The starting design was a nanobody set against a bacterial isochorismatase hydrolase, which it met mainly through CDR3 and CDR1. All structures and outcomes described here came from computational prediction, and none was measured in an experiment. Residues are numbered sequentially along each chain, not by an antibody scheme.

Target sequence: MLDLDNTALVVIDVQGKLAELMHQKESLFENLARLIQGAQILEMPIILTEQYPKGLGRTIDALSSLMPAVTPVEKITFSCCANPDFSEVLRGLHRKQLLVCGIETHICVYQTTMDLLTAGYEVHIVSDAVSSRSAHNKQLGLERMKSAGAVLTGTEMALFELLHIAQGEKFKQISKLVK

Starting nanobody sequence: QVQLVESGGGLVQAGGSLRLSCAVSGRTFHLFAMGWFRQAPGKEREFVAGILGKGNTTYVADSAKGRFTISRDNAKNSVYLQMDSLKPEDTALYYCAALYIVSPNYLRREKYYEYWGQGTQVTVSS

Here is the predicted structure of the unmutated complex.
């Protein structure tokens, strides 16, 4: 089960016009926003990545406005782990449980998850906060990651798992996000 | 691995100035926010100043506002604390620290900083 002191959030490549092409994009963006805000309420670290932003654009405004102080890790590799800056940042957090979200489920999310599992991380895929341009490719990505040992979860499920107790200011704030 | 080494501390008379430097190893310096903390004998470590990696936004503790300035040079992988109008109560061990930050609220809170230097002593005589 997720332990808040051992968990970090990885937000992968939610950029520009490609983000607008995602299967169920409105639901995707709502859940990504909830997950990011929930991580901030819970004081959980977030690593943000961008694929080739000169060509693909920046993280969409709906998400980047929630992370104004975050410098994204820029990459041209599909796996985030193949980027040495990502690996250095991740190692420095000393967190072994990772919530993974973003796009595309069957490409960057998939290849990153496979590398994270090989590196010994416990990987939780936030299945309602990942997507691909087609439902079919999203499903293929999820199935392959689960078969490799990743755990499937959801935005609300992960946030309440981390919260643990139904009282206090953090509970009130998280409950408001997910209602 | 990221390593931080502070320098520039020393003995100075009240009203004087010092410039602290923090050298940061590695290629990921530009991704980190940087902070200066201080600890006087018998007291808790406290936030002094911080600077974001993105946009170079700075924050200074009320006790140092108008007197201390934080800056960074990404080309030299270095962070600086310019301390002017020094007072005896500024006497402390000064630490540089690094954080991959999500929110400015984290900058003031030492528990979020993953990398710390060994500290440099500043002593302000009356």
């Amino acid at each position: 089960m997720l332990d808040l002191d051992n968990t970090a959030l990885v937000v992968i490549d939610v950029q520009g016009k490609l983000a607008e092409l995602m299967h169920q994009k409105e639901s995707l963006f709502e859940n990504l926003a909830r997950l990011i805000q929930g991580a901030q309420i819970l004081e959980m670290p977030i690593i943000l990545t961008e694929q080739y932003p000169k060509g693909l654009g920046r993280t969409i405004d709906a998400l980047s406005s929630l992370m104004p102080a975050v410098t994204p890790v820029e990459k041209i590799t599909f796996s985030c782990c193949a980027n040495p800056d990502f690996s250095e940042v991740l190692r420095g957090l000393h967190r072994k449980q990772l919530l993974v979200c973003g796009i595309e489920t069957h490409i960057c999310v998939y290849q990153t998850t496979m590398d994270l599992l090989t590196a010994g991380y416990e990987v939780h895929i936030v299945s309602d906060a990942v997507s691909s341009r087609s439902a079919h490719n999203k499903q293929l990505g999820l199935e392959r990651m689960k078969s490799a040992g990743a755990v499937l979860t959801g935005t609300e499920m992960a946030l309440f798992e981390l919260l643990h107790i139904a009282q206090g200011e953090k509970f009130k704030q998280i409950s408001k996000l997910v209602k | 691995q990221v390593q931080l080494v502070e320098s520039g501390g020393g003995l100075v008379q009240a009203g004087g100035s010092l410039r602290l430097s923090c050298a940061v190893s590695g290629r990921t310096f530009h991704l980190f926010a940087m902070g200066w903390f201080r600890q006087a004998p018998g007291k808790e470590r406290e936030f002094v100043a911080g600077i974001l990696g993105k946009g170079n936004t700075t924050y200074v503790a009320d006790s140092a506002k108008g007197r201390f300035t934080i800056s960074r040079d990404n080309a030299k992988n270095s962070v600086y604390l310019q301390m002017d109008s020094l007072k005896p109560e500024d006497t402390a061990l000064y630490y540089c620290a690094a954080l991959y930050i999500v929110s400015p609220n984290y900058l003031r809170r030492e528990k979020y900083y993953e990398y710390w230097g060994q500290g440099t002593q500043v002593t302000v005589s009356s």

In CDR3, the binder's Y100 lay against target I47 and V89 and hydrogen-bonded to the backbone of target T71. Binder V102 sat among target Q40, P45, I46 and V70, while binder I101, P104 and, from CDR2, L52 gathered around target A69. Binder Y106, R109 and Y112 engaged target E43, and binder E114 and Y115 rested on the helix at target G92. The binder's V2, R27 and T28 met the target's acidic D85 and E88, and its L31 covered target T71 and V73.

The first mutant changed T to I at position 28, in CDR1, and predicted affinity stayed about level. Isoleucine kept threonine's contacts with target D85 and E88 and also reached the nonpolar V89, while binder V2 lost its packing against target E88. The starting sequence remained the best design so far.

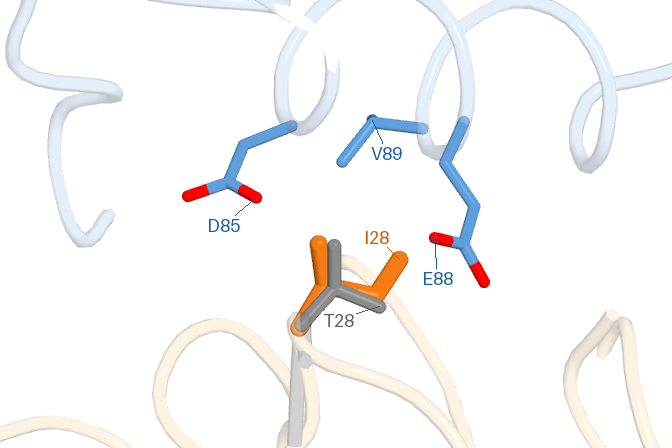
T to I at position 28 beside target D85, E88 and V89, with the old side chain gray, the new one orange and target residues blue, as in all close-ups. Dashes in these pictures mark polar contacts in a single prediction; only those that persist from model to model count as bonds in the text.

Changing Y to P at position 100 and I to L at position 101 was predicted to weaken binding. Proline only grazed target V89, G92 and L93, and has no hydroxyl to bond with target T71. L101 shifted from target A69 to I47 and V89, where the tyrosine had been, and binder V102 lost target Q40 and I46. The loop appeared to rearrange, and the pair was dropped.

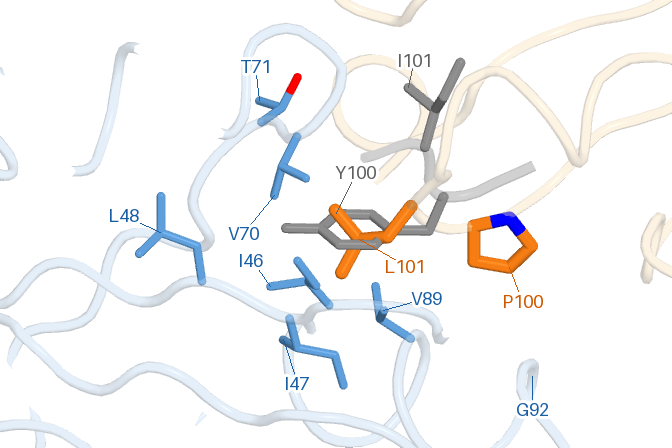
Y to P at position 100 and I to L at position 101, with target I46, I47, L48, V70, T71, V89 and G92.

The next mutant combined L to M at position 52 with I to L at position 101, and its predicted effect was neutral. Both swaps preserved nonpolar contact with target A69, and binder K54 gained a hydrogen bond to the backbone of target V70. Neither mutation was kept.

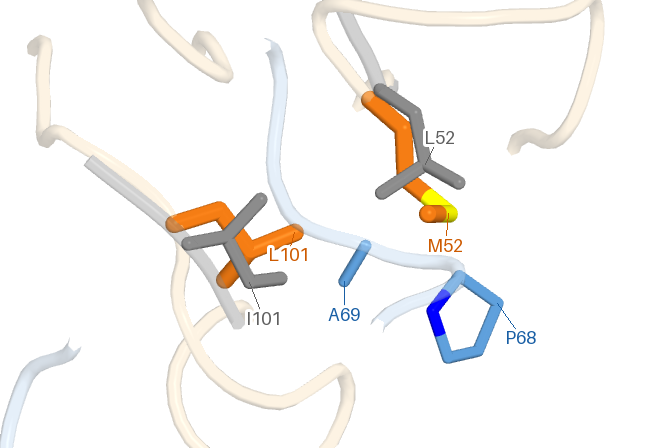
L to M at position 52 and I to L at position 101, near target P68 and A69.

With T to S at position 28 and Y to D at position 100, predicted affinity fell sharply. The nanobody could no longer be placed reliably on the target, so there were no new contacts to interpret. A short, charged aspartate is plausibly a poor match for the nonpolar target I47 and V89, although the serine's share was not separated out. The mutant was discarded.

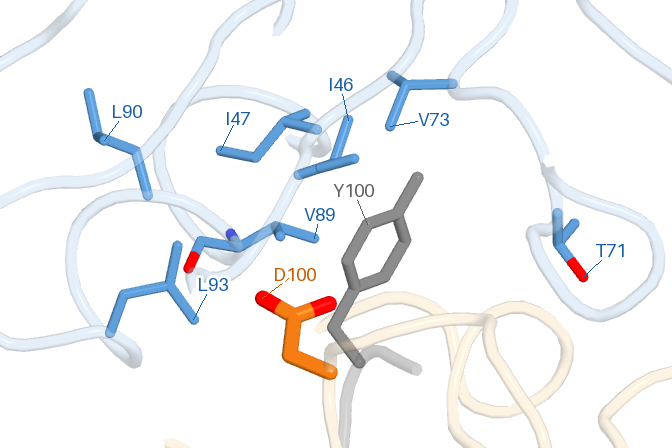
Y to D at position 100, laid onto the earlier design's pose, with target I46, I47, T71, V73, V89, L90 and L93.

Mutating V to G at position 102 and Y to E at position 112 left predicted binding essentially unchanged. Glycine only skimmed the valine's former site, and E112 gave up tyrosine's hydrogen bond to target E43, brushing target R95 instead. New hydrogen bonds may have compensated, including binder Y100 to the backbone of target L48 and binder Y115 to target E88. The pair was not adopted.

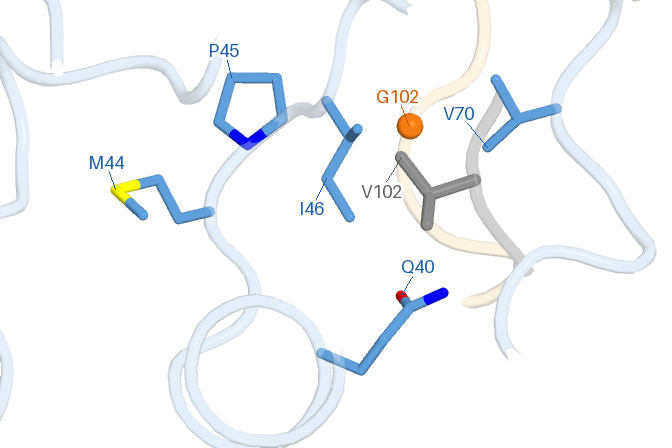
V to G at position 102, with target Q40, M44, P45, I46 and V70.

Y to W at position 100, together with Y to L at position 112, was computed to be unfavorable. Tryptophan lay against target I46, V89 and L93 and bonded to the I46 backbone, but lacked tyrosine's links to target I47 and T71. L112, which has no polar side-chain group, let go of target E43. Either loss could have contributed, and both tyrosines stayed.

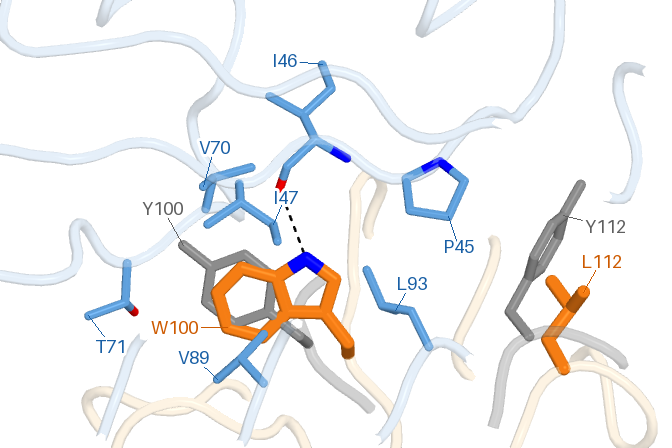
Y to W at position 100 and Y to L at position 112, with target P45, I46, I47, V70, T71, V89 and L93.

Predicted affinity fell with R to E at position 109 and Y to V at position 115. The charge reversal removed the salt bridge to target E43 and may have introduced repulsion. The shorter valine no longer reached target G92, and neighboring binder E114 lost that contact too. The starting sequence was still the best design so far.

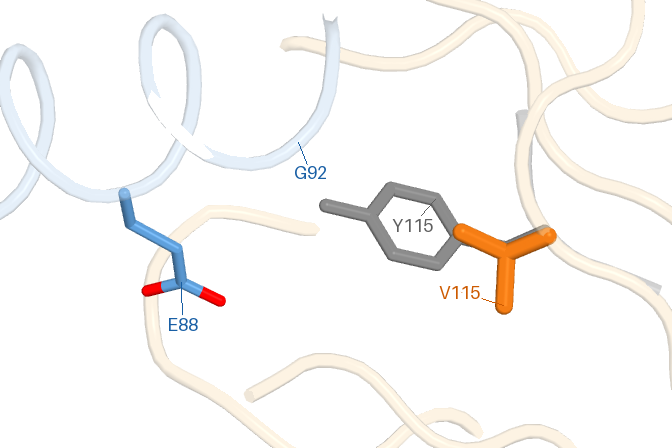
Y to V at position 115, with target E88 and G92.

For G to I at position 53 with V to L at position 102, the predicted effect was negative. Position 53, in CDR2, remained at the fringe of target T71, while adjacent binder L52 lost target A69. L102 retained target P45 and I46 but not Q40 and V70, suggesting a poorer fit for the longer side chain. Added backbone hydrogen bonds from binder Y115 did not make up the difference, and the mutant was set aside.

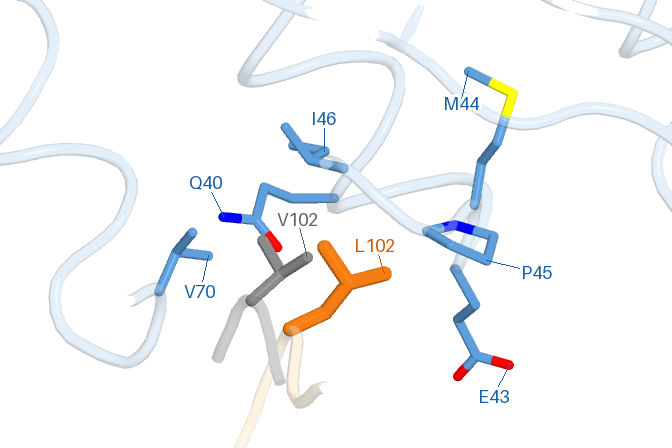
V to L at position 102, with target Q40, E43, M44, P45, I46 and V70.

On its own, L to M at position 52 was predicted to weaken binding. Methionine met target A69 as leucine had, but binder P104 lost its contact there. Since the same mutation had been neutral alongside leucine at position 101, its cost seemed to depend on the other residues around target A69. L52 was retained.

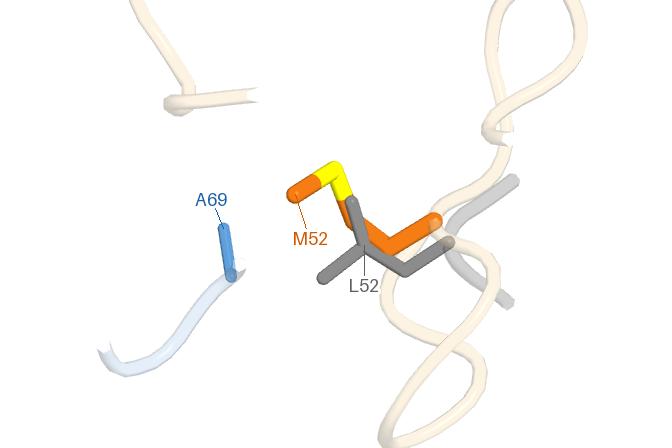
L to M at position 52, beside target A69.

Replacing P with W at position 104 made little difference to predicted affinity. Proline had rested on target A69, whereas the bulky tryptophan found no lasting partner, which suggests that this contact was dispensable. The mutation was not kept.

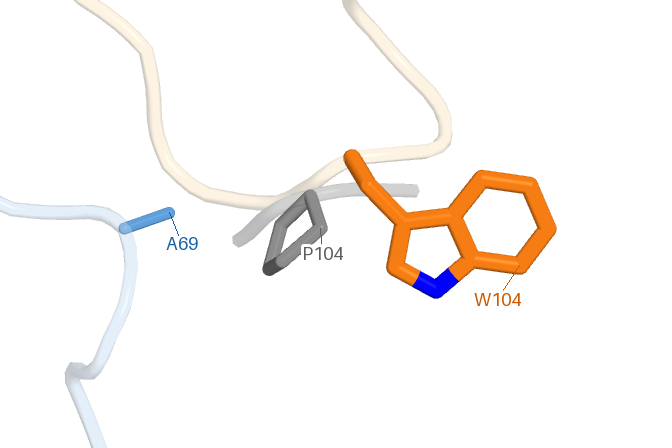
P to W at position 104, with target A69.

R to Y at position 108, in CDR3, raised predicted affinity by a large margin. Neither side chain made persistent contact with the target, so direct interactions did not explain the result. Elsewhere, binder Y100 gained a hydrogen bond to the backbone of target L48. Binder V102 exchanged target P45 for M67 and formed a backbone-to-backbone hydrogen bond with target A69. The tyrosine may have acted indirectly, by changing how the loop sat. This mutant became the best design so far.

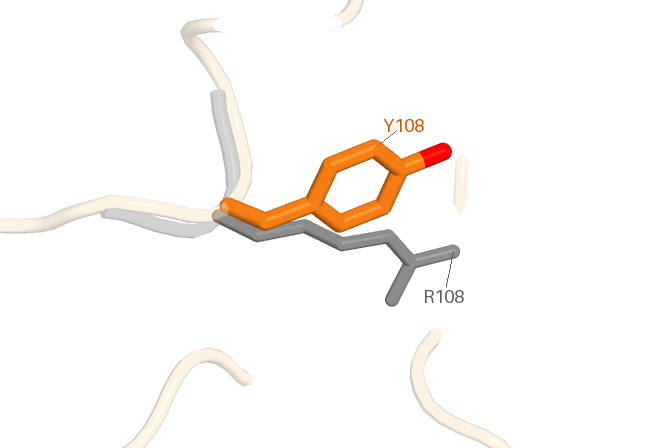
R to Y at position 108, with no target residue close enough to be drawn.

On that background, Y to Q at position 100 with S to L at position 103 was computed to be strongly unfavorable. The tyrosine had nestled among target I46, I47, V70, T71, V73 and V89 and bonded to the L48 and T71 backbones. Glutamine offered only a hydrogen bond to the backbone of target V89, and binder V2 also lost target E88. L103 made new contact with target Q40 and E43. Loss of the ring was the likelier cause, though it was not isolated, and both mutations were rejected.

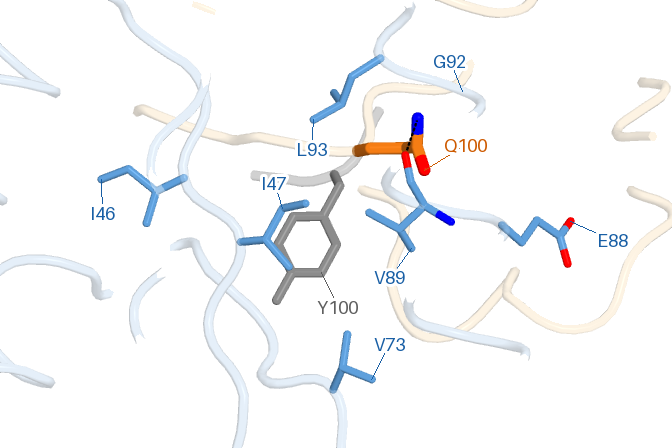
Y to Q at position 100, with target I46, I47, V73, E88, V89, G92 and L93.

Changing S to N at position 103 had no appreciable predicted effect. Serine had lain just within reach of target Q40 and A69, and the longer asparagine hydrogen-bonded to Q40. Such a bond may do little more than replace one to water, and the serine stayed.

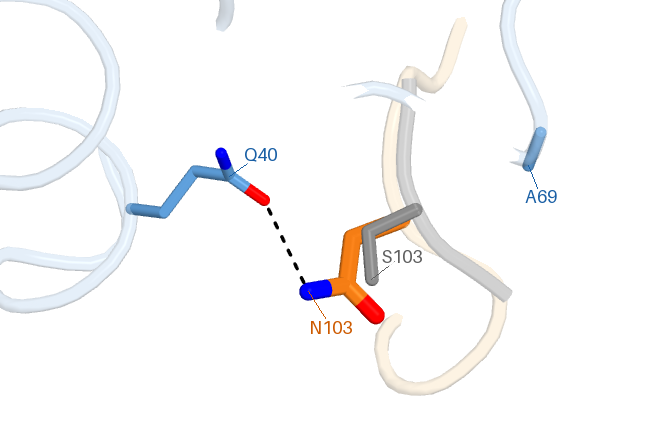
S to N at position 103, with target Q40 and A69.

Predicted affinity held steady with P to A at position 104. Alanine made only faint contact with target A69. As with tryptophan, giving up proline's packing carried no evident cost, and the best design so far was unchanged.

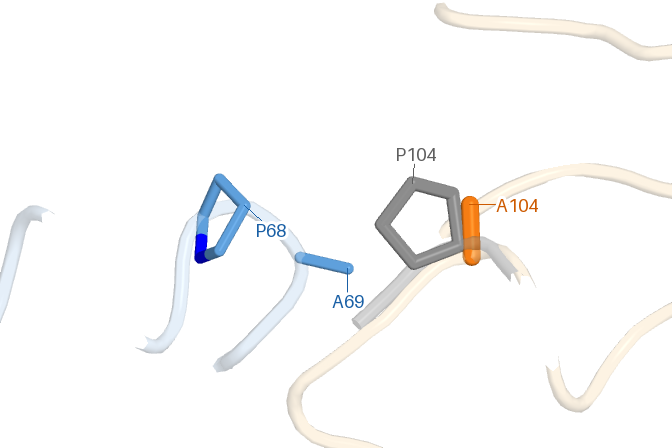
P to A at position 104, near target P68 and A69.

Y to W at position 106 with E to N at position 114 was predicted to strengthen binding. Tryptophan gave up tyrosine's hydrogen bond to the backbone of target Q40 but spread from target E43 onto M44 and P45, nonpolar residues suited to a broad ring. N114 kept target G92, lost L93 and removed a negative charge facing a rather acidic surface. Binder V102 returned to target P45, releasing M67 and A69. The credit could not be divided, and both mutations were carried forward.

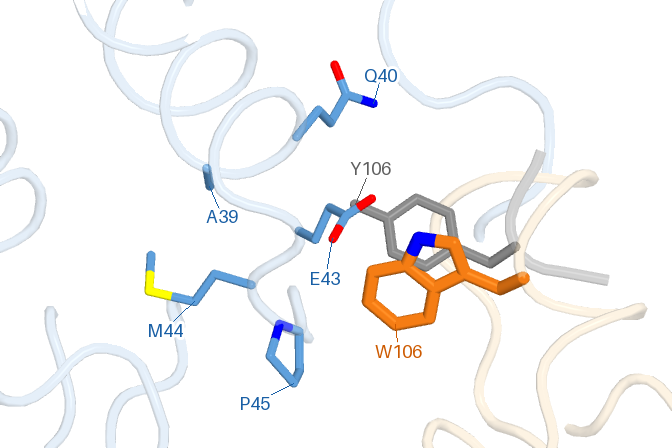
Y to W at position 106, with target A39, Q40, E43, M44 and P45.

In CDR1, T to I at position 28 with F to L at position 32 was computed to be favorable. I28 again added target V89 to its contacts with D85 and E88, while L32 withdrew from phenylalanine's marginal contact with V89. Binder R27 gained target P84, although binder Y115 lost its hydrogen bonds to target E88. Isoleucine alone had been neutral in the starting design, so the gain may have depended on L32 or on the intervening CDR3 mutations. Both changes were kept.

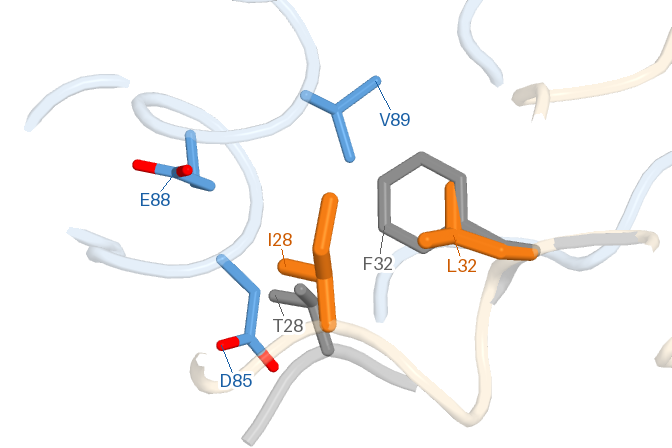
T to I at position 28 and F to L at position 32, with target D85, E88 and V89.

That mutant was the best design overall, carrying I28, L32, W106, Y108 and N114. Its interface was modelled with confidence, and its predicted affinity was far above that of the starting design.

Final sequence: QVQLVESGGGLVQAGGSLRLSCAVSGRIFHLLAMGWFRQAPGKEREFVAGILGKGNTTYVADSAKGRFTISRDNAKNSVYLQMDSLKPEDTALYYCAALYIVSPNWLYREKYYNYWGQGTQVTVSS

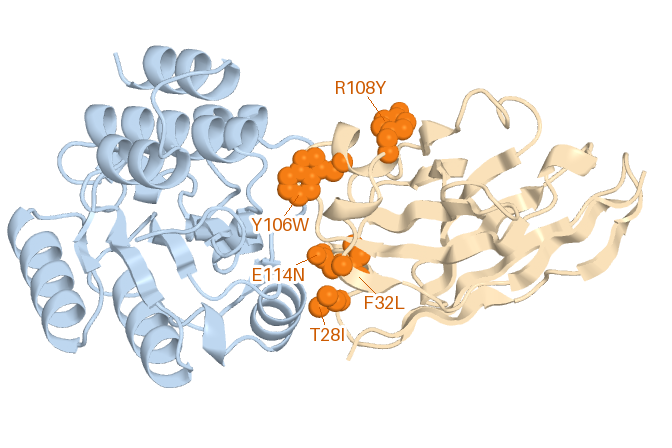
The final complex, with the target pale blue, the binder pale orange and side chains that differ from the start shown as orange spheres.

For this target, the predictions favored tyrosine at binder position 100, with its ring against target I47, V70 and V89 and hydrogen bonds to the L48 and T71 backbones. Every mutant that put proline, aspartate, tryptophan or glutamine there lost predicted affinity, although each carried a second mutation. Around target E43, they favored tryptophan at binder position 106, introduced with N114, and positive charge: binder R109 and K111 both formed salt bridges to it in the final model. The helix running from target D85 to G92 suited arginine at binder position 27, isoleucine at 28 paired with L32, and tyrosine at 115. Tyrosine at binder position 108 gave the largest predicted gain from outside the contact surface.

The predictions argued against methionine alone at binder position 52, leucine at 102 combined with isoleucine at 53, and an acidic residue at 109 combined with a shortened side chain at 115. Binder position 104 tolerated both small and large replacements, and an added hydrogen bond at 103 brought no predicted benefit.